Shaping a nanobody against the immunity protein CdiI

The target, the ribonuclease toxin immunity protein CdiI from Burkholderiales: MAPMKSESTQKVDDHTVCTMTTLPFPVCGLDDPHWVVKSFLNYLYQQGALVRALDHITSRNGYAYNDEYCFFPDPSDPDPVYHFEGVAFGIEGTEEVVVTEDQCWCYVRHAANHYLQTTPSDAAVIADLLKRIDPASQL

The starting nanobody: QLQLVESGGGLVQAGGSLRLSCTASGSTDWMGWFRQGPGKEREFVASINVNNGNIYYVDSVKGRFTISRDNAKNTLYLQMNSLKSEDTAVYYCAAYTIINLYLDLHWGKGTRVTVSS

Co-folded model of the target and the binder:
């Protein structure tokens, strides 16, 4: 029997029994200052791209999927768009937000831990990715 | 530090059975079994979410292996029936905790299972 998961991309909540998979983050009101970050990670999860994206992001590389993106500062790049502190997340033509690196890793850990609830076979892969952002490993 | 101690491995003929045990020294949120066959990458076998009881198996063992846990003893079991030569591997217990979003994955030292044809 195929998995009972269904694609309910616009109306996922944490406790919907009828859907196969809830999103890493609940759909929140528009007063959430970091809704762009949550939308980005939810979208990657829905598209089956989360692990590949986290491989790039935990290496402090940018990642883009369709019109949603994140990128890291690079003070050595002559383009001033890369001269900031934190991590930038955006949706082309709509909104961009910059969060602290610690906030970024908090959201990444939350999404990765949620992913393991439905894909526990990737526990070792996820643990390796998260080690890259472990404070102890960044001496 | 969480310690995981496996037991129950051994030599068995094809079609036989073994029961693996893994005792954790403390609380876990998730426990599972992985295995590594000769010259192969480590692969997932089965797991249990300690908090909600959800169980997952890799397709190649469904119907033959049964995972279970004794909560009082913090002991994970893997009942392996209808064993095949391709089940020959070192079986590793794994467990993680999540505290303040930090995932902390631990491994046992492994127990060897050899299935002779």
């Amino acid at each position: 029997m195929a998995p009972m998961k269904s694609e309910s991309t616009q109306k996922v909540d944490d406790h919907t029994v009828c859907t196969m998979t809830t999103l890493p983050f609940p759909v929140c009101g528009l007063d959430d200052p970091h809704w762009v970050v949550k939308s980005f990670l939810n979208y990657l999860y829905q598209q089956g791209a989360l692990v590949r994206a986290l491989d790039h992001i935990t290496s402090r590389n940018g990642y883009a999927y369709n019109d949603e993106y994140c990128f890291f500062p690079d003070p050595s790049d002559p383009d001033p768009v890369y001269h900031f502190e934190g991590v930038a997340f955006g949706i082309e033509g709509t909104e961009e937000v910059v969060v602290t690196e610690d906030q970024c890793w908090c959201y990444v850990r939350h999404a990765a831990n949620h992913y393991l609830q439905t894909t526990p076979s990737d526990a070792a892969v996820i643990a390796d990715l998260l080690k890259r952002i472990d404070p102890a490993s960044q001496l | 530090q969480l310690q995981l101690v496996e037991s129950g491995g051994g030599l068995v003929q094809a079609g036989g059975s073994l029961r693996l045990s893994c005792t954790a020294s403390g609380s876990t949120d998730w426990m599972g079994w992985f295995r590594q066959g000769p010259g192969k990458e480590r692969e997932f076998v089965a797991s249990i979410n300690v908090n909600n009881g959800n169980i997952y198996y890799v397709d190649s063992v469904k119907g033959r292996f049964t995972i279970s846990r004794d909560n009082a003893k913090n002991t994970l079991y893997l009942q392996m029936n209808s064993l095949k030569s391709e089940d020959t591997a070192v079986y590793y217990c794994a467990a993680y905790t999540i505290i303040n979003l930090y995932l902390d994955l631990h491994w046992g030292k492994g127990t060897r299972v050899t299935v002779s044809s």

The site is mostly helical. It includes target Arg109, His110, Asn113, Leu116 and Gln117, a loop bearing Pro120 and Ser121, and a helical stretch with Ala123, Ala124 and Ala127. Residues are numbered sequentially along each chain, not by an antibody scheme.

All structures and binding effects here are computed, not measured. Each candidate carries mutations in the nanobody and is compared with its parent, the best design so far.

1. Binder Tyr96 rests on target Leu116, while binder Leu101 lies against target Arg109 and His110 and makes a backbone hydrogen bond to Asn113. Tyr96Asp with Leu101Val: keep or toss? Result: Toss; predicted binding is far worse. No reliable bound arrangement emerges. A carboxylate beside a leucine is probably costly, though the shorter valine may contribute.

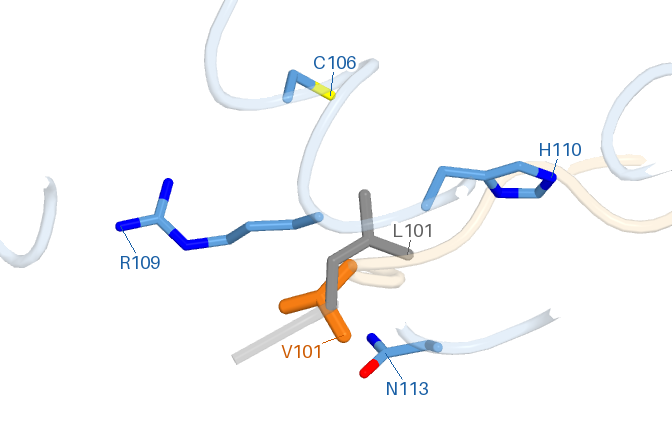
Leu101Val is shown with the old side chain in gray, the new one in orange, and target Cys106, Arg109, His110 and Asn113 in blue. Throughout, dashed lines are the polar contacts of just the one model drawn; the text goes by what most predictions agree on, which may be fewer bonds.

2. Binder Asn49 hydrogen-bonds to target Gln117, Tyr96 meets target Leu116, and Tyr102 lies against target Arg109 and Pro135. Is binding lost with Asn49Gln, Tyr96Leu and Tyr102Asp? Result: Yes, predicted binding declines sharply. The nanobody cannot be placed with confidence. Removing both aromatic rings may leave too little surface against the target.

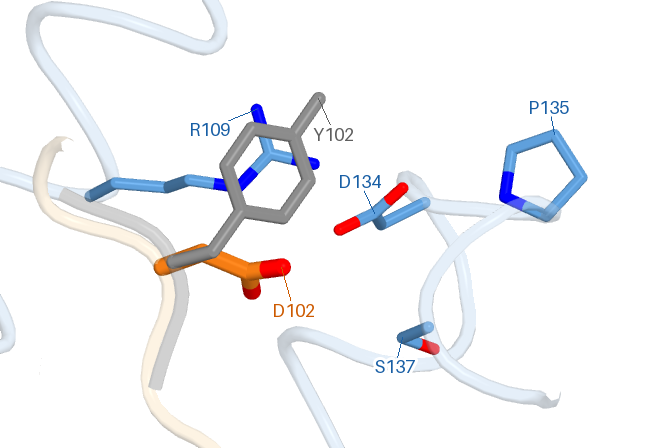
Tyr102Asp is shown with target Arg109, Asp134, Pro135 and Ser137.

3. Binder Ile99 has no steady partner, whereas Leu101 and Tyr102 both lean on target Arg109. Do Ile99Val, Leu101Gly and Tyr102Asp strengthen binding? Result: No, modelled binding gets much weaker. There is no dependable complex to inspect. Glycine may loosen the loop, and aspartate, despite its attraction to arginine, lacks a ring's broad face.

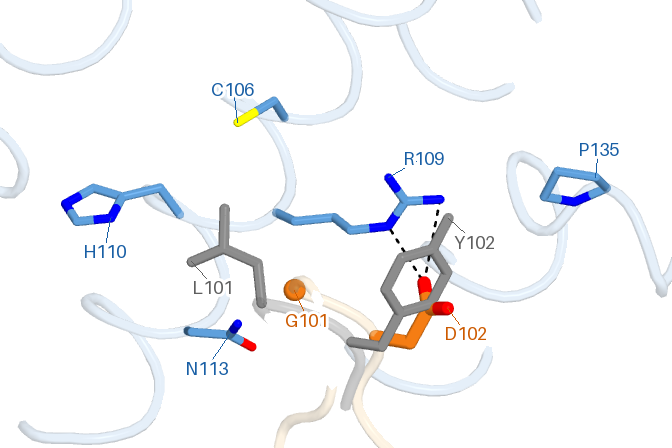
Leu101Gly and Tyr102Asp appear with target Arg109, His110, Asn113 and Pro135.

4. Binder Tyr56 sits on target Pro120, and binder Ile98 on target Asn113. What is the expected affinity change for Tyr56Leu with Ile98Arg? Result: A large decrease. The binding geometry becomes uncertain. Leucine gives up a favorable pairing of aromatic ring and proline, and arginine brings positive charge toward a helix already bearing target Arg109; either could be responsible.

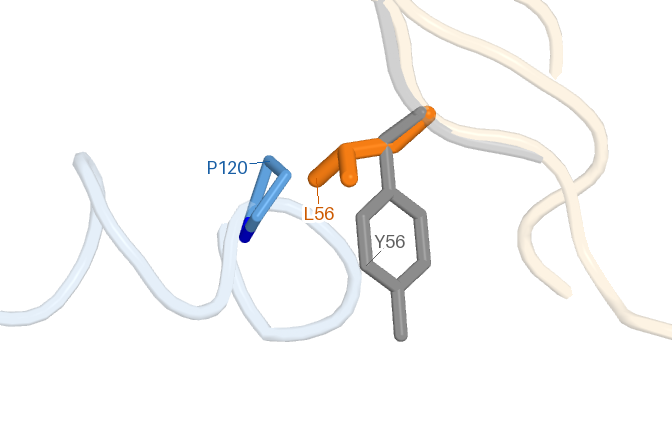
Tyr56Leu, laid onto the parent's pose, appears beside target Pro120.

5. Binder Ile98 touches target Asn113, Tyr102 touches target Arg109 and Pro135, and Leu103 touches target Ala127. Is it true, as a colleague thinks, that the candidate with Ile98Leu, Tyr102Glu and Leu103Tyr binds more poorly than the parent? Result: Yes, far more poorly, by prediction. No trustworthy placement is found. The loop may not accommodate losing a ring at one position while gaining bulk at the next.

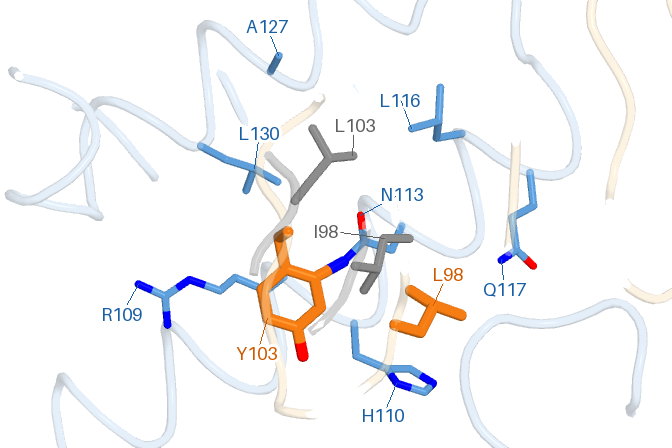
Leu103Tyr and Ile98Leu are shown with target Asn113, Leu116, Ala127 and Leu130.

6. Binder Asn49 hydrogen-bonds to target Gln117, Tyr96 rests on target Leu116, and Leu105 on target Ala127. Asn49Ser, Tyr96Val and Leu105Met: keep or toss? Result: Keep; predicted binding improves, and this candidate becomes the parent. Ser49 only grazes target Pro120, Val96 still meets target Leu116, and Met105 stretches across target Ala123, Ala124 and Ala127. Binder Trp30 trades packing against target Pro120 for a hydrogen bond to its backbone, while binder Phe34 and Leu103 reach target Ala124 and Leu130, respectively. Alanines offer a low, nonpolar surface that a long methionine plausibly covers well, but the gain belongs to the mutations jointly.

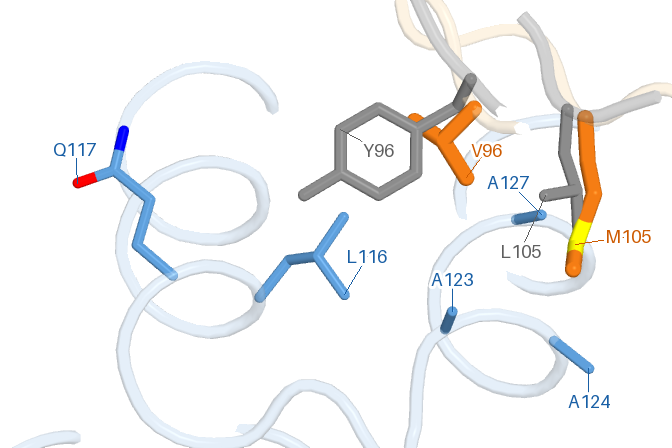
Leu105Met and Tyr96Val appear with target Leu116, Ala123, Ala124 and Ala127.

7. In this parent, binder Ile98 meets target Asn113, Tyr102 meets target Arg109, and Met105 spans the target's alanine patch. Is binding lost with Ile98Leu, Tyr102Phe and Met105Ile? Result: Yes, computed binding falls steeply. These conservative mutations leave no convincing complex. Altered branching or the missing hydroxyl could matter, but there are no contacts to settle which.

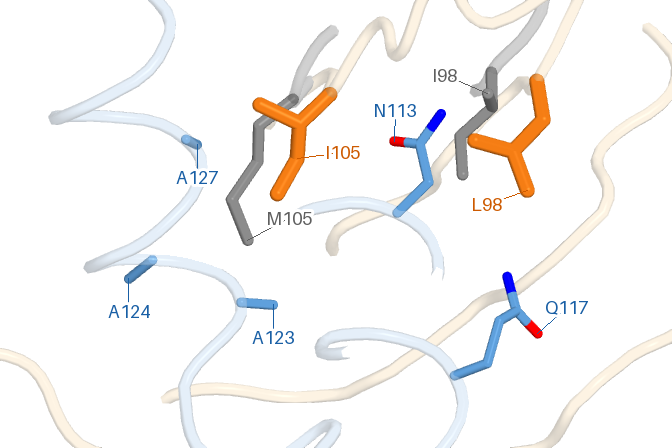
Met105Ile and Ile98Leu are shown with target Asn113, Ala123, Ala124 and Ala127.

8. Binder Ser49 brushes target Pro120, Leu101 contacts target Arg109, His110 and Asn113, and Tyr102 also meets that arginine. Do Ser49Tyr, Leu101Gln and Tyr102Arg strengthen binding? Result: No, binding is predicted to be much weaker. The nanobody has no well-defined position. Arg102 may repel target Arg109, and Tyr49 may crowd the target's loop.

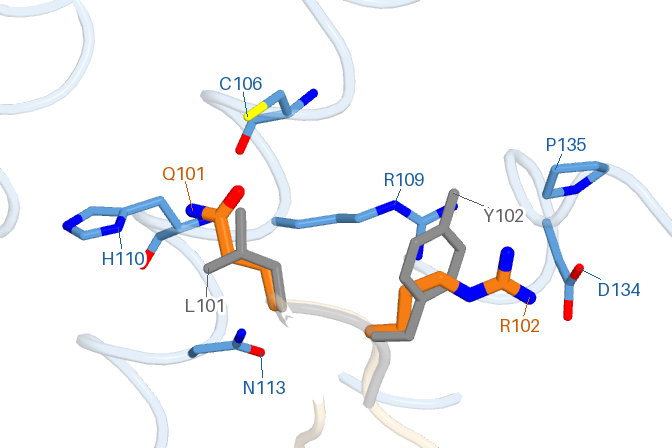
Leu101Gln and Tyr102Arg, laid onto the parent's pose, appear with target Arg109, His110, Asn113 and Asp134.

9. Binder Tyr102 leans on target Arg109, and Met105 covers target Ala123, Ala124 and Ala127. What is the expected affinity change for Tyr102Asp with Met105Phe? Result: A large decrease. The new contacts cannot be read reliably. Aspartate at 102 has accompanied such losses before, which makes it a suspect, although never tested alone.

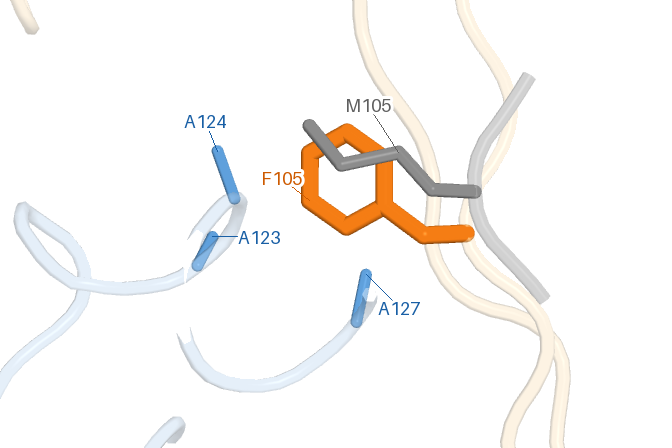
Met105Phe is shown with target Ala123, Ala124 and Ala127.

10. Binder Ser49 lies at the edge of target Pro120, and Met105 on the target's alanines. A colleague expects Ser49Asn with Met105Phe to bind more poorly than the parent; is that so? Result: Yes, the prediction agrees, by a wide margin. No credible arrangement appears. The starting design accommodates Asn49, so the trouble may lie in combining these residues with each other or with binder Val96.

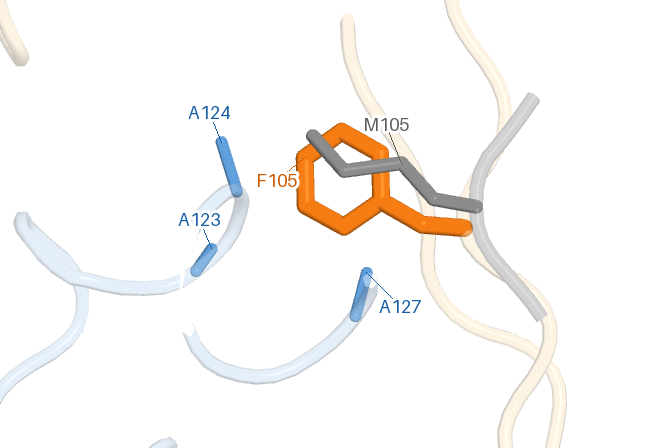
Target Ala123, Ala124 and Ala127 are drawn around Met105Phe.

11. Binder Leu101 and Tyr102 both touch target Arg109, and Met105 lies along the target's alanine patch. Leu101Gly, Tyr102Val and Met105Phe: keep or toss? Result: Toss; modelled binding worsens greatly. The complex is again unresolved. Trimming neighboring side chains probably removes support around the arginine, though the phenylalanine's part cannot be separated.

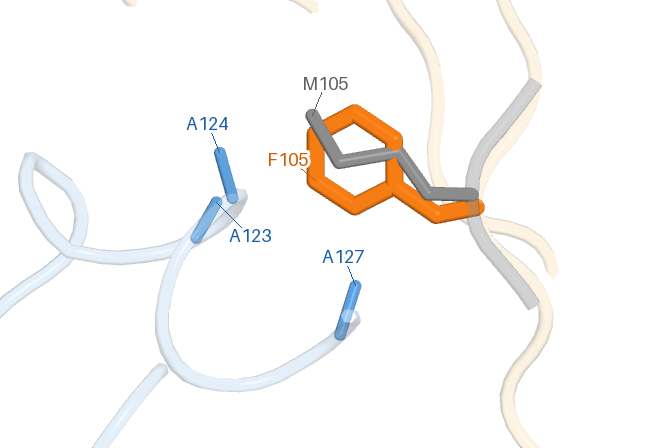
Met105Phe, laid onto the parent's pose, appears with target Ala123, Ala124 and Ala127.

12. Binder Ser49 skims target Pro120, binder Asn52 has no steady contact, and Val96 touches target Leu116. Is binding lost with Ser49Asn, Asn52Ser and Val96Phe? Result: Yes, expected binding declines severely. With no secure placement, the cause is unclear. The starting design has both Asn49 and a ring at 96, so neither feature is ruled out by itself.

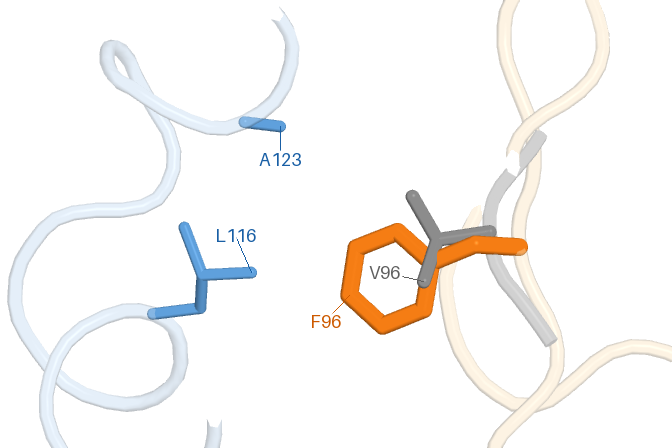
Val96Phe is shown with target Leu116 and Ala123.

13. Binder Ser49 grazes target Pro120, Tyr56 rests on target Pro120 and Ser121, and Leu101 on target Arg109 and His110. Do Ser49Leu, Tyr56Asn and Leu101Asp strengthen binding? Result: No, predicted binding stays about the same, and the parent is retained. Leu49 settles against target Gln117 and Pro120, and binder Trp30 regains packing on that proline, which Asn56 hardly reaches. Asp101 loses the leucine's packing but keeps the backbone hydrogen bond to target Asn113. Gains around the proline may offset the losses, and nearby target Arg109 may make a negative charge tolerable.

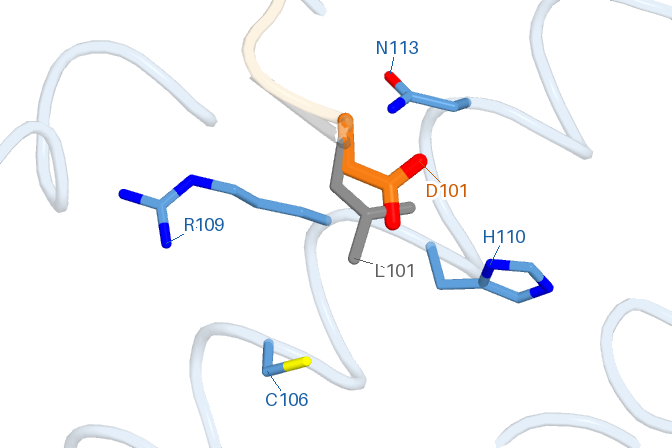
Leu101Asp appears with target Cys106, Arg109, His110 and Asn113.

14. Binder Val96 touches target Leu116, and Met105 covers target Ala123, Ala124 and Ala127. What is the expected affinity change for Val96Tyr with Met105Phe? Result: An increase, and this candidate becomes the parent. Tyr96 reaches target Ala123 as well as Leu116, while Phe105 covers the same alanines as methionine. Binder Trp30 exchanges its hydrogen bond for packing on target Pro120, Leu101 picks up target Cys106, and a close approach of like charges between binder Asp104 and target Asp134 disappears. The rings plausibly fill this shallow surface well together. Earlier Phe105 candidates all have Val96 plus other mutations, so its value appears to depend on context.

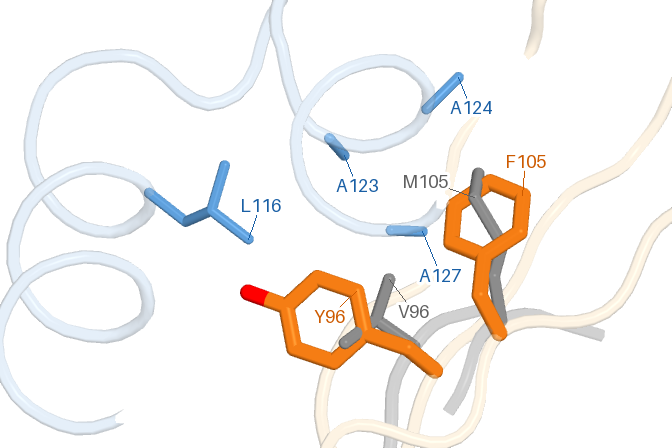
Met105Phe and Val96Tyr are shown with target Leu116, Ala123, Ala124 and Ala127.

15. Binder Ser47 only just reaches target Pro120, and Tyr102 lies against target Arg109. Is a colleague justified in thinking that Ser47Phe with Tyr102Asn binds more poorly than the parent? Result: Yes, computed binding is far poorer. Phe47 rests on target Pro120, Asn102 hydrogen-bonds to target Arg109, and binder Leu103 gains target Leu116 and Ile126, while binder Trp30 loses target Ala123. These contacts do not readily explain so large a drop. Perhaps a hydrogen bond that competes with water is a poor substitute for a ring against arginine.

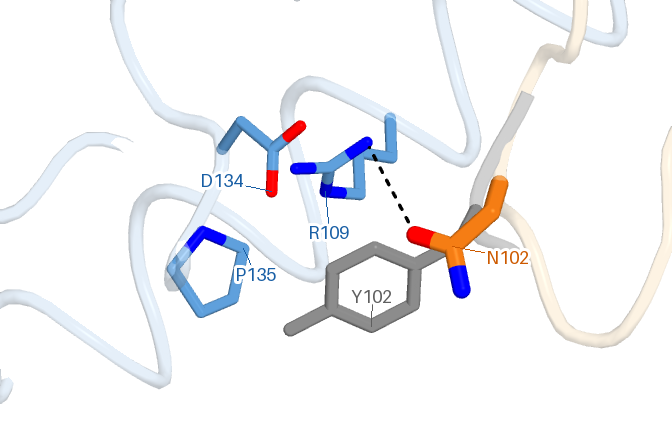
Tyr102Asn appears with target Arg109, Asp134 and Pro135.

16. Binder Tyr56 sits on target Pro120 and hydrogen-bonds to the backbone of target Gln117, while Tyr96 bridges target Leu116 and Ala123. Tyr56Asn with Tyr96Leu: keep or toss? Result: Toss; predicted binding is much worse. No reliable complex remains. Asn56 is tolerated in candidate 13, where Leu49 may compensate at the proline; here it lacks that help, and the ring at 96 is gone too.

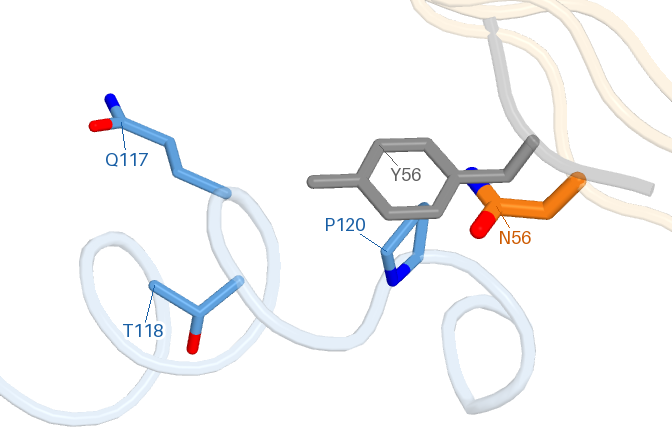
Tyr56Asn is shown with target Gln117, Thr118 and Pro120.

The best design overall is candidate 14: QLQLVESGGGLVQAGGSLRLSCTASGSTDWMGWFRQGPGKEREFVASISVNNGNIYYVDSVKGRFTISRDNAKNTLYLQMNSLKSEDTAVYYCAAYTIINLYLDFHWGKGTRVTVSS

It is predicted to bind far better than the start, with a confidently modelled interface. Because position 96 returns to tyrosine, its only net mutations are Asn49Ser and Leu105Phe.

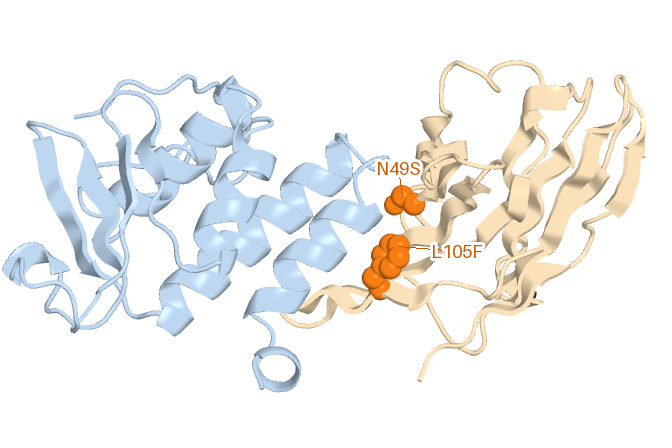
The whole final complex shows the target in pale blue, the binder in pale orange, and the side chains that differ from the start as orange spheres.

The predictions favor a binder that covers this target's small, nonpolar residues with broad side chains. Binder Phe105 spans target Ala123, Ala124 and Ala127, assisted by binder Phe34, Leu103 and Trp107, while Tyr96 links that patch to target Leu116. With Ser49 in place, Val96 with Met105 also serves, but Tyr96 with Phe105 does better. At target Pro120 and Ser121, the favored design uses the rings of binder Trp30, Phe44 and Tyr56. Along the polar helical stretch, it keeps binder Ile98 against target Asn113, a backbone hydrogen bond from position 101 to that asparagine, and Tyr102 against target Arg109. Leucine suits 101, though aspartate is tolerated in one combination.

The predictions argue against replacing binder Tyr102 or Ile98, placing aspartate or leucine at 96, or removing Tyr56 without other cover for the target's proline. Each of these warnings comes from mutations made together, so it identifies a likely risk without isolating a cause.